The target is the chloroplastic pyridoxal reductase PLR1 from Arabidopsis thaliana.

Target sequence: CSNNTSNITTFKPLKLPLFWPWQKVKMGPLSVSPMGFGTWAWGNQLLWGYQTSMDDQLQQAFELALENGINLFDTADSYGTGRLNGQSERLLGKFIKESQGLKGKQNEVVVATKFAAYPWRLTSGQFVNACRASLDRLQIDQLGIGQLHWSTASYAPLQELVLWDGLVQMYEKGLVRAVGVSNYGPQQLVKIHDYLKTRGVPLCSAQVQFSLLSMGKEQLEIKSICDELGIRLISYSPLGLGMLTGKYSSSKLPTGPRSLLFRQILPGLEPLLLALSEIAKKRGKTMPQVAINWCICKGTVPIPGIKSVRHVEDNLGALGWKLTNDEQLQLEYAAKESPKSMIQNIFQTR

The starting design is a 93-residue minibinder: MKIRVEIRVESDDPLVLRYIALLIKWLVEEISKKYGVKVEVEIEERDGELRIRVEIEGDNPEALEEALEELLFRIMYLALELGAEVEIRIERE

Modelled complex:
Amino acid sequence: CSNNTSNITTFKPLKLPLFWPWQKVKMGPLSVSPMGFGTWAWGNQLLWGYQTSMDDQLQQAFELALENGINLFDTADSYGTGRLNGQSERLLGKFIKESQGLKGKQNEVVVATKFAAYPWRLTSGQFVNACRASLDRLQIDQLGIGQLHWSTASYAPLQELVLWDGLVQMYEKGLVRAVGVSNYGPQQLVKIHDYLKTRGVPLCSAQVQFSLLSMGKEQLEIKSICDELGIRLISYSPLGLGMLTGKYSSSKLPTGPRSLLFRQILPGLEPLLLALSEIAKKRGKTMPQVAINWCICKGTVPIPGIKSVRHVEDNLGALGWKLTNDEQLQLEYAAKESPKSMIQNIFQTR
Amino acid sequence: MKIRVEIRVESDDPLVLRYIALLIKWLVEEISKKYGVKVEVEIEERDGELRIRVEIEGDNPEALEEALEELLFRIMYLALELGAEVEIRIERE
């Protein structure tokens, strides 16, 4: 019996919801861990420094995430550059197939991928074929979530209706368990929700840039609409491309193209970075763990990237505890007082 | 005052490169309108690569820097979303 806690003189503190990985959250018909992982670094050499020699470490990082109860992994058919086109999906598929912990249980992993809204995808059949190509690269028969990667409403609204019909067909054909969208602003999110609803297809997730650096009026409106409509918000860039890690400063910039952006933005983040540092020290946590925990506190599912075993170990420490309401307000106030913030993805609509 | 930005984007798919070029042309026009700056863009495609030269010019240094910031953010996310390799070089006058 595991009832070694039955001491009559021992008071056990009340347990609050603490975001343990096994405390899954609903995403339409799916149950997902309160944090997932993104694979956008897999196959991007200049921006993220990917090399194929890293694949064994990435596989170990994937297994560590699984062993600690993470079941949501987000990828895209556009991830991978040059000869590595499609590499992110291929690596994820390989890791799922080779996992000892998933033998006979591969369906317990929720694979979320995204289909690029390229202008040459002009029929719903072409969009369905993009989904089939992703399934082939992943070596799985069904996705957890199929996502339209961005809206074409700004320049090709008729194409967008075709892509929405493609999502309907993916769902009806059983190629995906759920459908979602990425980079949809408030107006377009309501429109696709209503379109899919009339066709009997629930919109289960919306994925946008959401973080302490990306929580302006429009992002909060998206969150509010998601809450009202029963859509789960997935937060990408929860660490602001690394700006919220505390690893960098004006004298210690990242390598590559991010250095230009960090030079422009980091000096204006001091109030937020100080608040993050203060809370991290007080809680015995790291700044990334605090920033990710904040996203979870807001009711979103963040998907930080997998780059190494050490990064996954650190990010897992965002789970199992919760910022107090006062700590959340302190961070939000410091973010509002910071003169700089993230600018939205070129694809995010109104 | 002028800021010159040189952007190099690599992709094996020439259709992706053309799409990126169109998005960048659209982006620089939107930035010109938003910040009240003059923007000129020159795009050259060769051998799986785009070379994009953007000049941002105006009398307000704050507007020029904000325009640059938006350009950098949007290009960074464009590269991430489309799986493109990107290099950026900036010169200020």

The site consists mostly of loops. Binder helix 2 runs from a largely hydrophobic target patch (P257, L260, L261, I265) to a mixed aromatic and polar region (W40, H149, N183, Q209, Y236), passing the target's K340–F347 loop. Helix 1 meets target Y118, W120 and W150, while strand 4 lies against target L46 and L260. All structures and binding effects here are computed, and none is measured. Each step makes substitutions in the incumbent, the best design so far.

## Step 1: L15E+E66K+L82F

Basically, L15E+E66K+L82F pushes predicted binding far downward. In the incumbent, binder L15 rests on target W120, binder L82 lies against target Y118 and W150, and binder E66 has no lasting contact. The variant cannot be placed reliably on the target. Phenylalanine may crowd the aromatic neighbors of position 82, but no substitution is isolated.

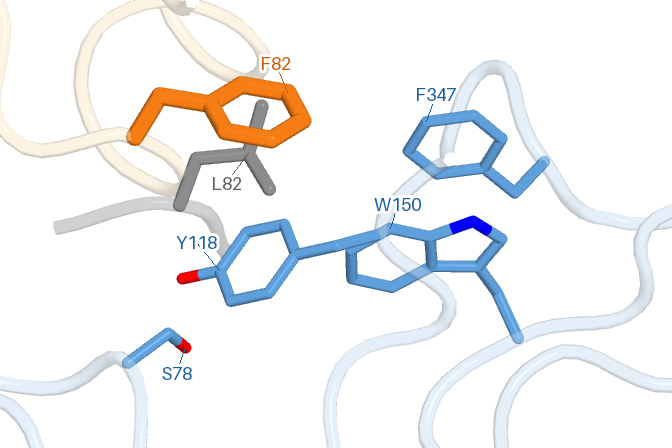
Binder L82F near target Y118, W150 and F347, with the old side chain gray, the new one orange and target residues blue. Throughout, dashed lines are the polar contacts of just the one model drawn; the text follows the consensus of the predictions, so the two can differ.

## Step 2: V16M+L23Y+L82S

Adding V16M+L23Y+L82S to the binder should make binding much weaker. Binder V16 originally contacts target Y118 and W120, and binder L23 contacts target F347. Both grow, while serine removes the hydrophobic bulk at position 82. Crowding or lost packing could be responsible, but again there is no dependable model of the complex to check.

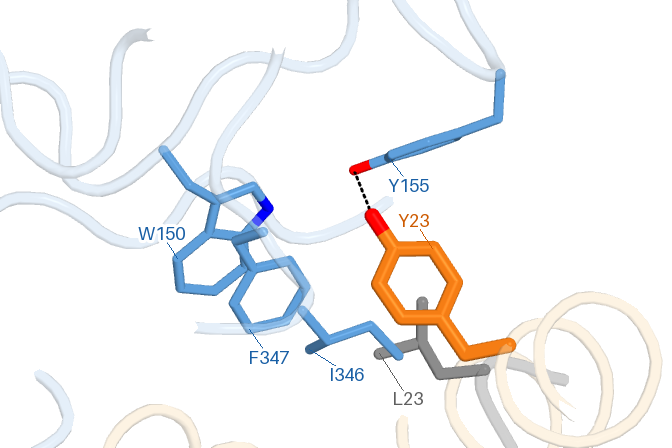
Binder L23Y with target W150, Y155, I346 and F347.

## Step 3: L15E+E66K+L80W

Engagement of the target by the L15E+E66K+L80W variant is predicted to wane. Binder E15 still meets target W120, and binder W80 keeps leucine's partners, target W40 and L47. Nearby, however, binder M76 trades target L47 for L260, and binder Y77 loses target Y236. The large indole may be displacing its neighbors on helix 2.

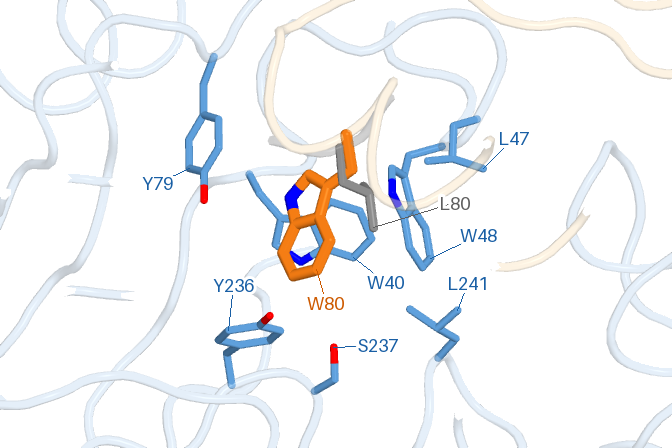
Binder L80W with target W40, L47, W48 and Y236.

## Step 4: L15E+E66K+Y77W

The predicted effect of L15E+E66K+Y77W on binding is roughly neutral, so the starting design remains the incumbent. On helix 2, binder Y77 hydrogen-bonds to target Q209 and S237. Tryptophan gives up those bonds and the packing against target W40, L241 and M342, but bonds to the backbone of target I343, which may partly compensate.

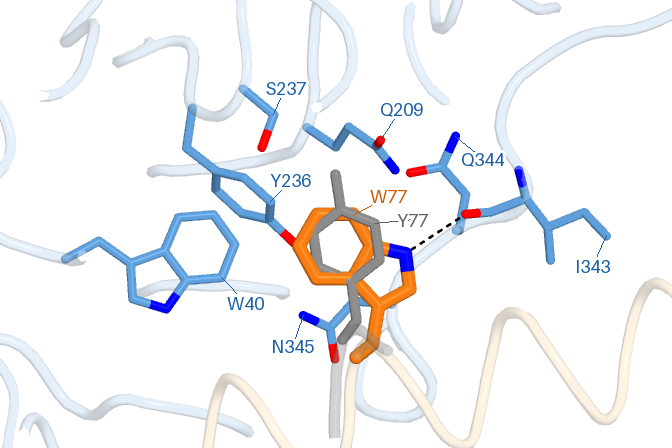
Binder Y77W with target Q209, Y236, S237 and I343.

## Step 5: L15E+L23I+E66K

In the prediction, L15E+L23I+E66K probably pushes binding downward. Binder I23 touches target F347 as leucine does, but binder Y19, a turn away on helix 1, stops packing against target W150. Isoleucine branches close to the backbone and may disturb this face of the helix, though that reading is tentative.

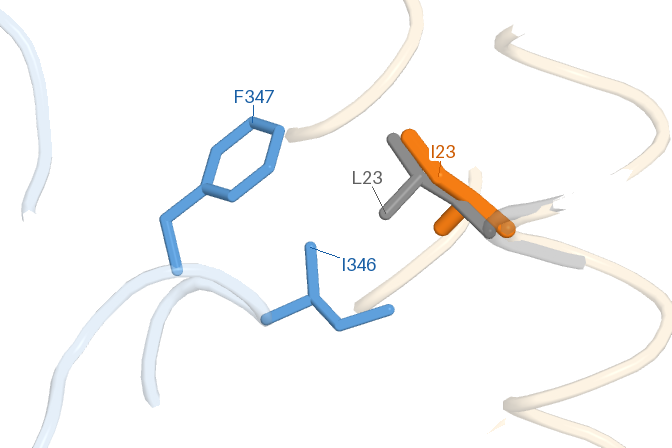
Binder L23I beside target I346 and F347.

## Step 6: L15E+R18E+E66K

Adding L15E+R18E+E66K should make binding slightly tighter, and this variant becomes the incumbent. Binder position 15 stays on target W120, positions 18 and 66 have no persistent contact before or after, and binder Y19 loses its packing against target Y155. These contacts do not explain the gain. Since L15E+E66K is tolerated here, L82F becomes the likeliest cause of the loss in step 1.

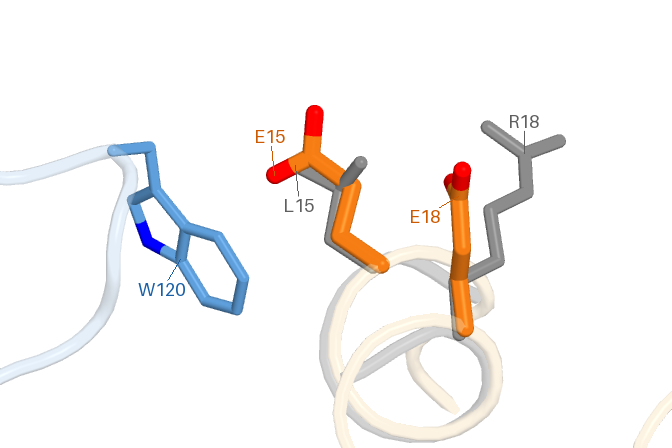
Binder L15E and R18E with target W120.

## Step 7: E18R+F73W

Modelled engagement by the E18R+F73W variant wanes slightly. On helix 2, binder F73 sits among target L261, I265, M342 and I343. Tryptophan keeps these and reaches target L241 and M243, but binder E65, E69 and R92 lose contacts with target Q264. The bigger ring may gain local packing at its neighbors' expense, although restoring binder R18, still clear of the target, could also account for the decline.

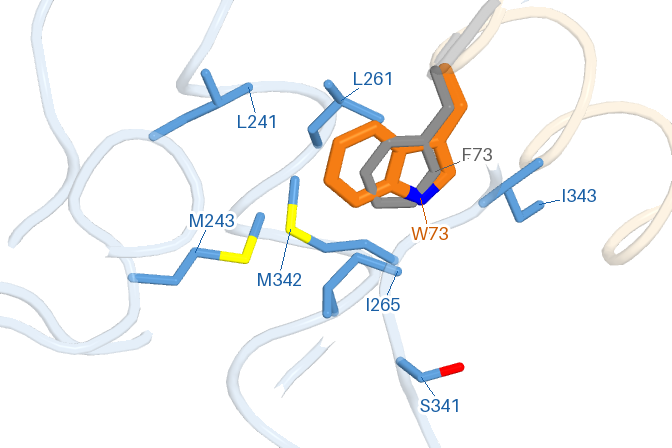
Binder F73W among target L241, M243, L261, I265, M342 and I343.

## Step 8: E18R+E81Q

The computed effect of E18R+E81Q on binding is detrimental. Binder E81, near the end of helix 2, hydrogen-bonds to target H149, N183 and N345. Of these, glutamine keeps only the N345 bond, while its backbone still bonds to target S78. Binder Y77, L78 and I/L-type packing at position 80 each lose a contact as well. A carboxylate may suit this polar cluster better in this incumbent, but the change at position 18 confounds the comparison.

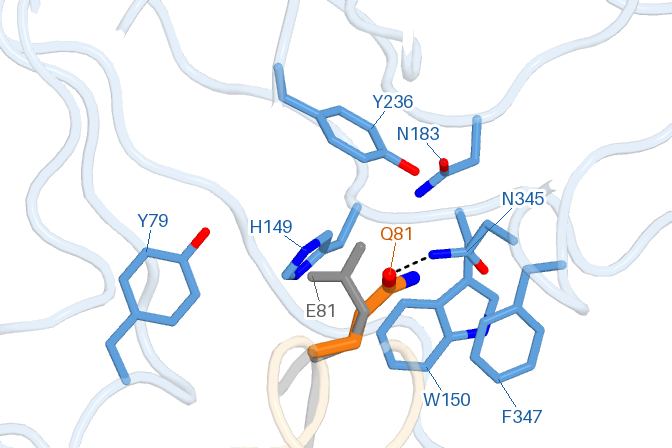
Binder E81Q with target H149, N183, N345 and F347.

## Step 9: E18R+L72M

Basically, E18R+L72M is expected to push binding downward. Binder L72 on helix 2 spans target L260 and L261, whereas methionine touches only L260. Branched leucine may fit this hydrophobic surface better than a flexible chain does. Binder R18 again has no regular partner, but its share of the loss is unknown.

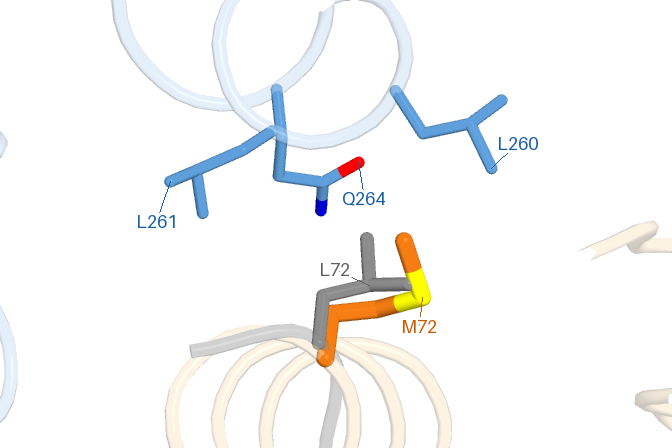
Binder L72M beside target L260, L261 and Q264.

## Step 10: Y19F+M76F+L80I

Adding Y19F+M76F+L80I should make binding tighter, and all three pass into the new incumbent. Binder M76 touches target P257 and L261, and phenylalanine extends that reach to target L47, W48, L241 and R258. Binder I80 meets target W48 in place of W40 and L47.

Without its hydroxyl, binder F19 loses the hydrogen bonds to target W150 and Y155, and it packs against target P119, Y155 and F347. Better filling of the hydrophobic space around position 76 is a plausible reason for the gain, but the credit belongs to the set.

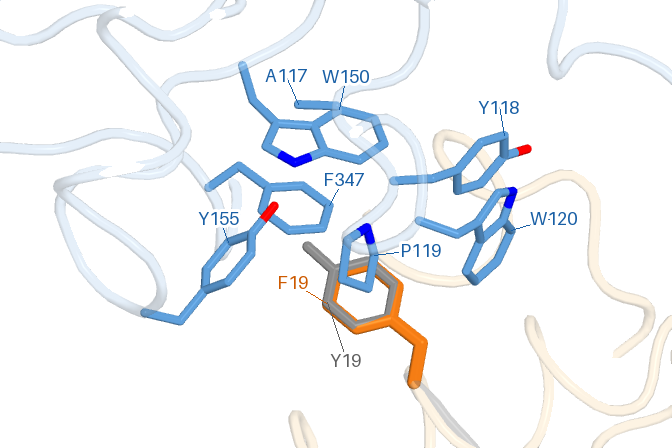
Binder Y19F with target P119, W150, Y155 and F347.

## Step 11: E70M+E85D

Engagement by the E70M+E85D variant is predicted to persist essentially unchanged, and the incumbent stays. Binder E85 ties strand 4 to target T81 and the backbone of target Q45 and L46. The shorter aspartate loses those hydrogen bonds and only grazes target L46 and G82. Binder M70 keeps target I343 and adds L261, and the binder shifts so that its W26 meets target S154 and Y155. New packing may balance the lost bonds.

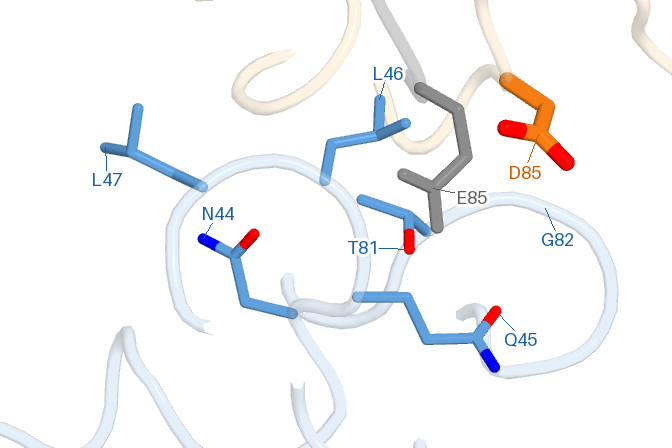
Binder E85D with target Q45, L46, T81 and G82.

## Step 12: E85D

The effect of E85D alone on predicted binding is slightly detrimental. Aspartate again loses glutamate's hydrogen bonds and now rests against target G82. The binder shifts, and its E65 and E69 lose contacts with target Q264. Shorter reach is the likely cost, and comparison with step 11 suggests that E70M offsets it a little.

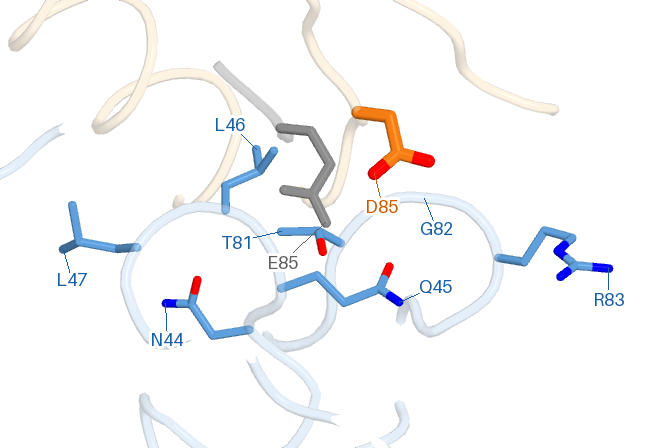
Binder E85D near target Q45, L46, T81, G82 and R83.

## Step 13: E81Q

Basically, E81Q alone pushes predicted binding neither way, and it is not kept. Glutamine again gives up the bonds to target H149 and N183. The binder settles differently, its F19 gaining target Y118 and W120 as its W26 and L27 leave target I346. That rearrangement may compensate. The charge at position 81 therefore looks dispensable here, and step 8 may reflect E18R or the earlier incumbent.

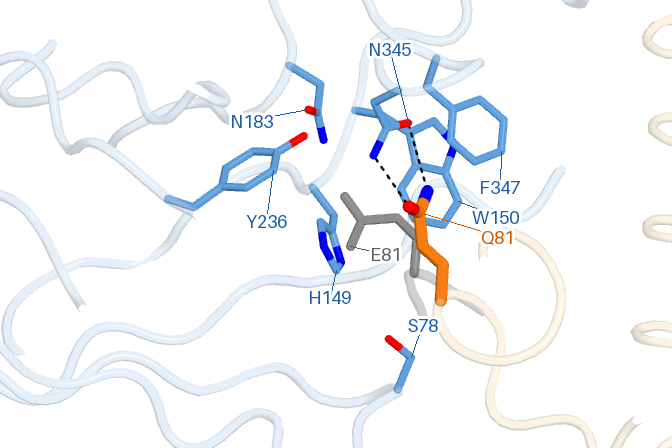
Binder E81Q with target S78, H149, N183 and N345.

## Step 14: E15R+V28L+E85D

Adding E15R+V28L+E85D should make binding slightly tighter, and the variant takes over as incumbent. This time binder D85 hydrogen-bonds to target T81 and the L46 backbone, although it misses target Q45. Binder R15 stays on target W120, where arginine could form a cation–π interaction. Binder L28, like the valine before it, has no sustained target contact, so any effect is probably indirect. Binder E69 and R74 also gain packing against target I343. Since E85D alone is slightly unfavorable, one or both companions probably supply the benefit.

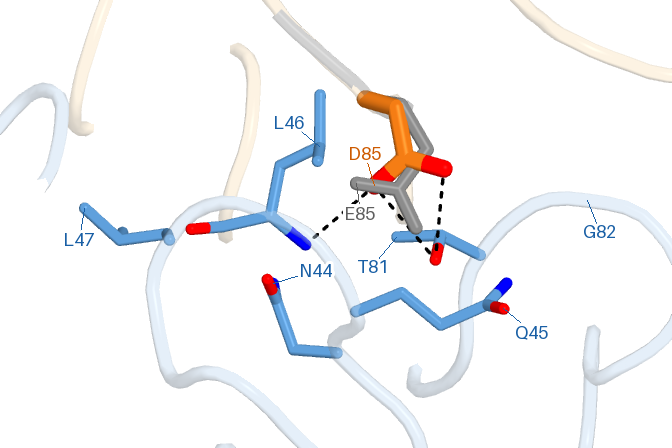
Binder E85D beside target N44, Q45, L46 and T81.

## Step 15: F73Y+G83Q

Engagement by the F73Y+G83Q variant is expected to wane. Binder Y73 keeps phenylalanine's packing and bonds to the backbone of target S341 and M342. In a binder loop, G83 only brushes the target, whereas glutamine packs along target S78–T81 and bonds to target N44 and the G80 backbone. Meanwhile, binder V16 loses target Y118, and binder E69 and R74 lose target I343. Burying polar groups or replacing a flexible glycine may cost more than the new bonds return.

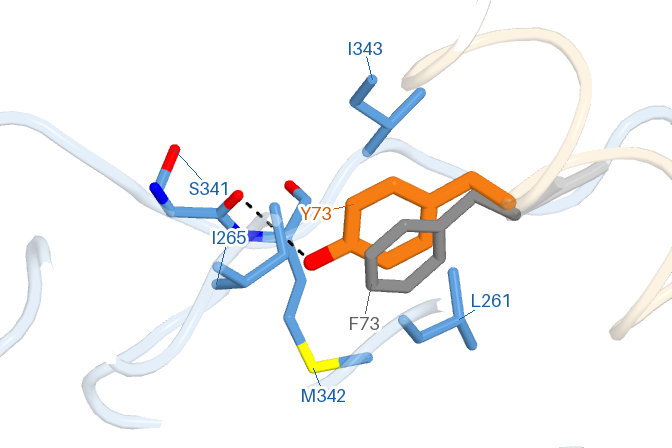
Binder F73Y with target L261, I265, S341, M342 and I343.

## The resulting design and what the target wants

The best design comes from step 14 and is predicted to bind far better than the start. It carries L15R+R18E+Y19F+V28L+E66K+M76F+L80I+E85D, and its interface is modelled with confidence.

Final sequence: MKIRVEIRVESDDPRVLEFIALLIKWLLEEISKKYGVKVEVEIEERDGELRIRVEIEGDNPEALEKALEELLFRIFYLAIELGADVEIRIERE

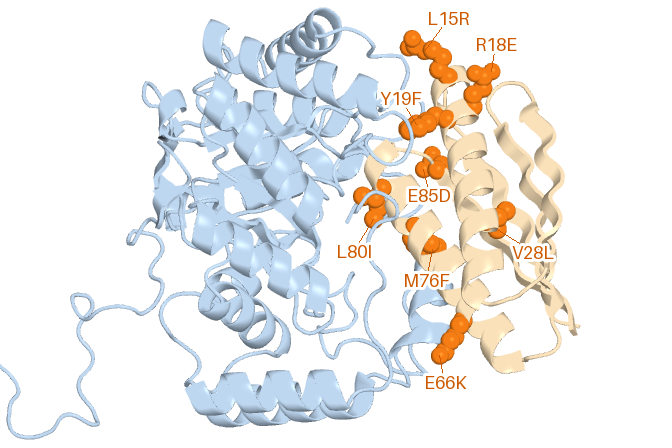
The whole final complex, with the target pale blue, the binder pale orange and side chains that differ from the start as orange spheres.

The predictions favor an interface carried by a largely hydrophobic face of helix 2. Binder L72, F73 and F76 cover the target's P257–I265 patch, while aliphatic binder L78, I80 and L82 meet target F347, W40 and W150 respectively. Binder R74, Y77 and E81 supply hydrogen bonds, and binder E69 forms a salt bridge with target K340. Tryptophan at 77 and glutamine at 81 can be tolerated, with no predicted gain.

On helix 1, the favored design sets R15, V16, F19 and L23 against the target's aromatic residues. Strand 4 uses an acidic side chain at 85 to reach target L46 and T81, which glutamate does more consistently than aspartate.

The predictions argue most strongly against the combinations containing phenylalanine or serine at binder position 82. They also suggest caution with tryptophan at 73 or 80, methionine at 72, tyrosine or isoleucine at 23, V16M, and F73Y+G83Q, though none of these is tested singly. Overall, they favor hydrophobic side chains that fill the available space without displacing their neighbors, and extra hydrogen bonds alone do not ensure a gain.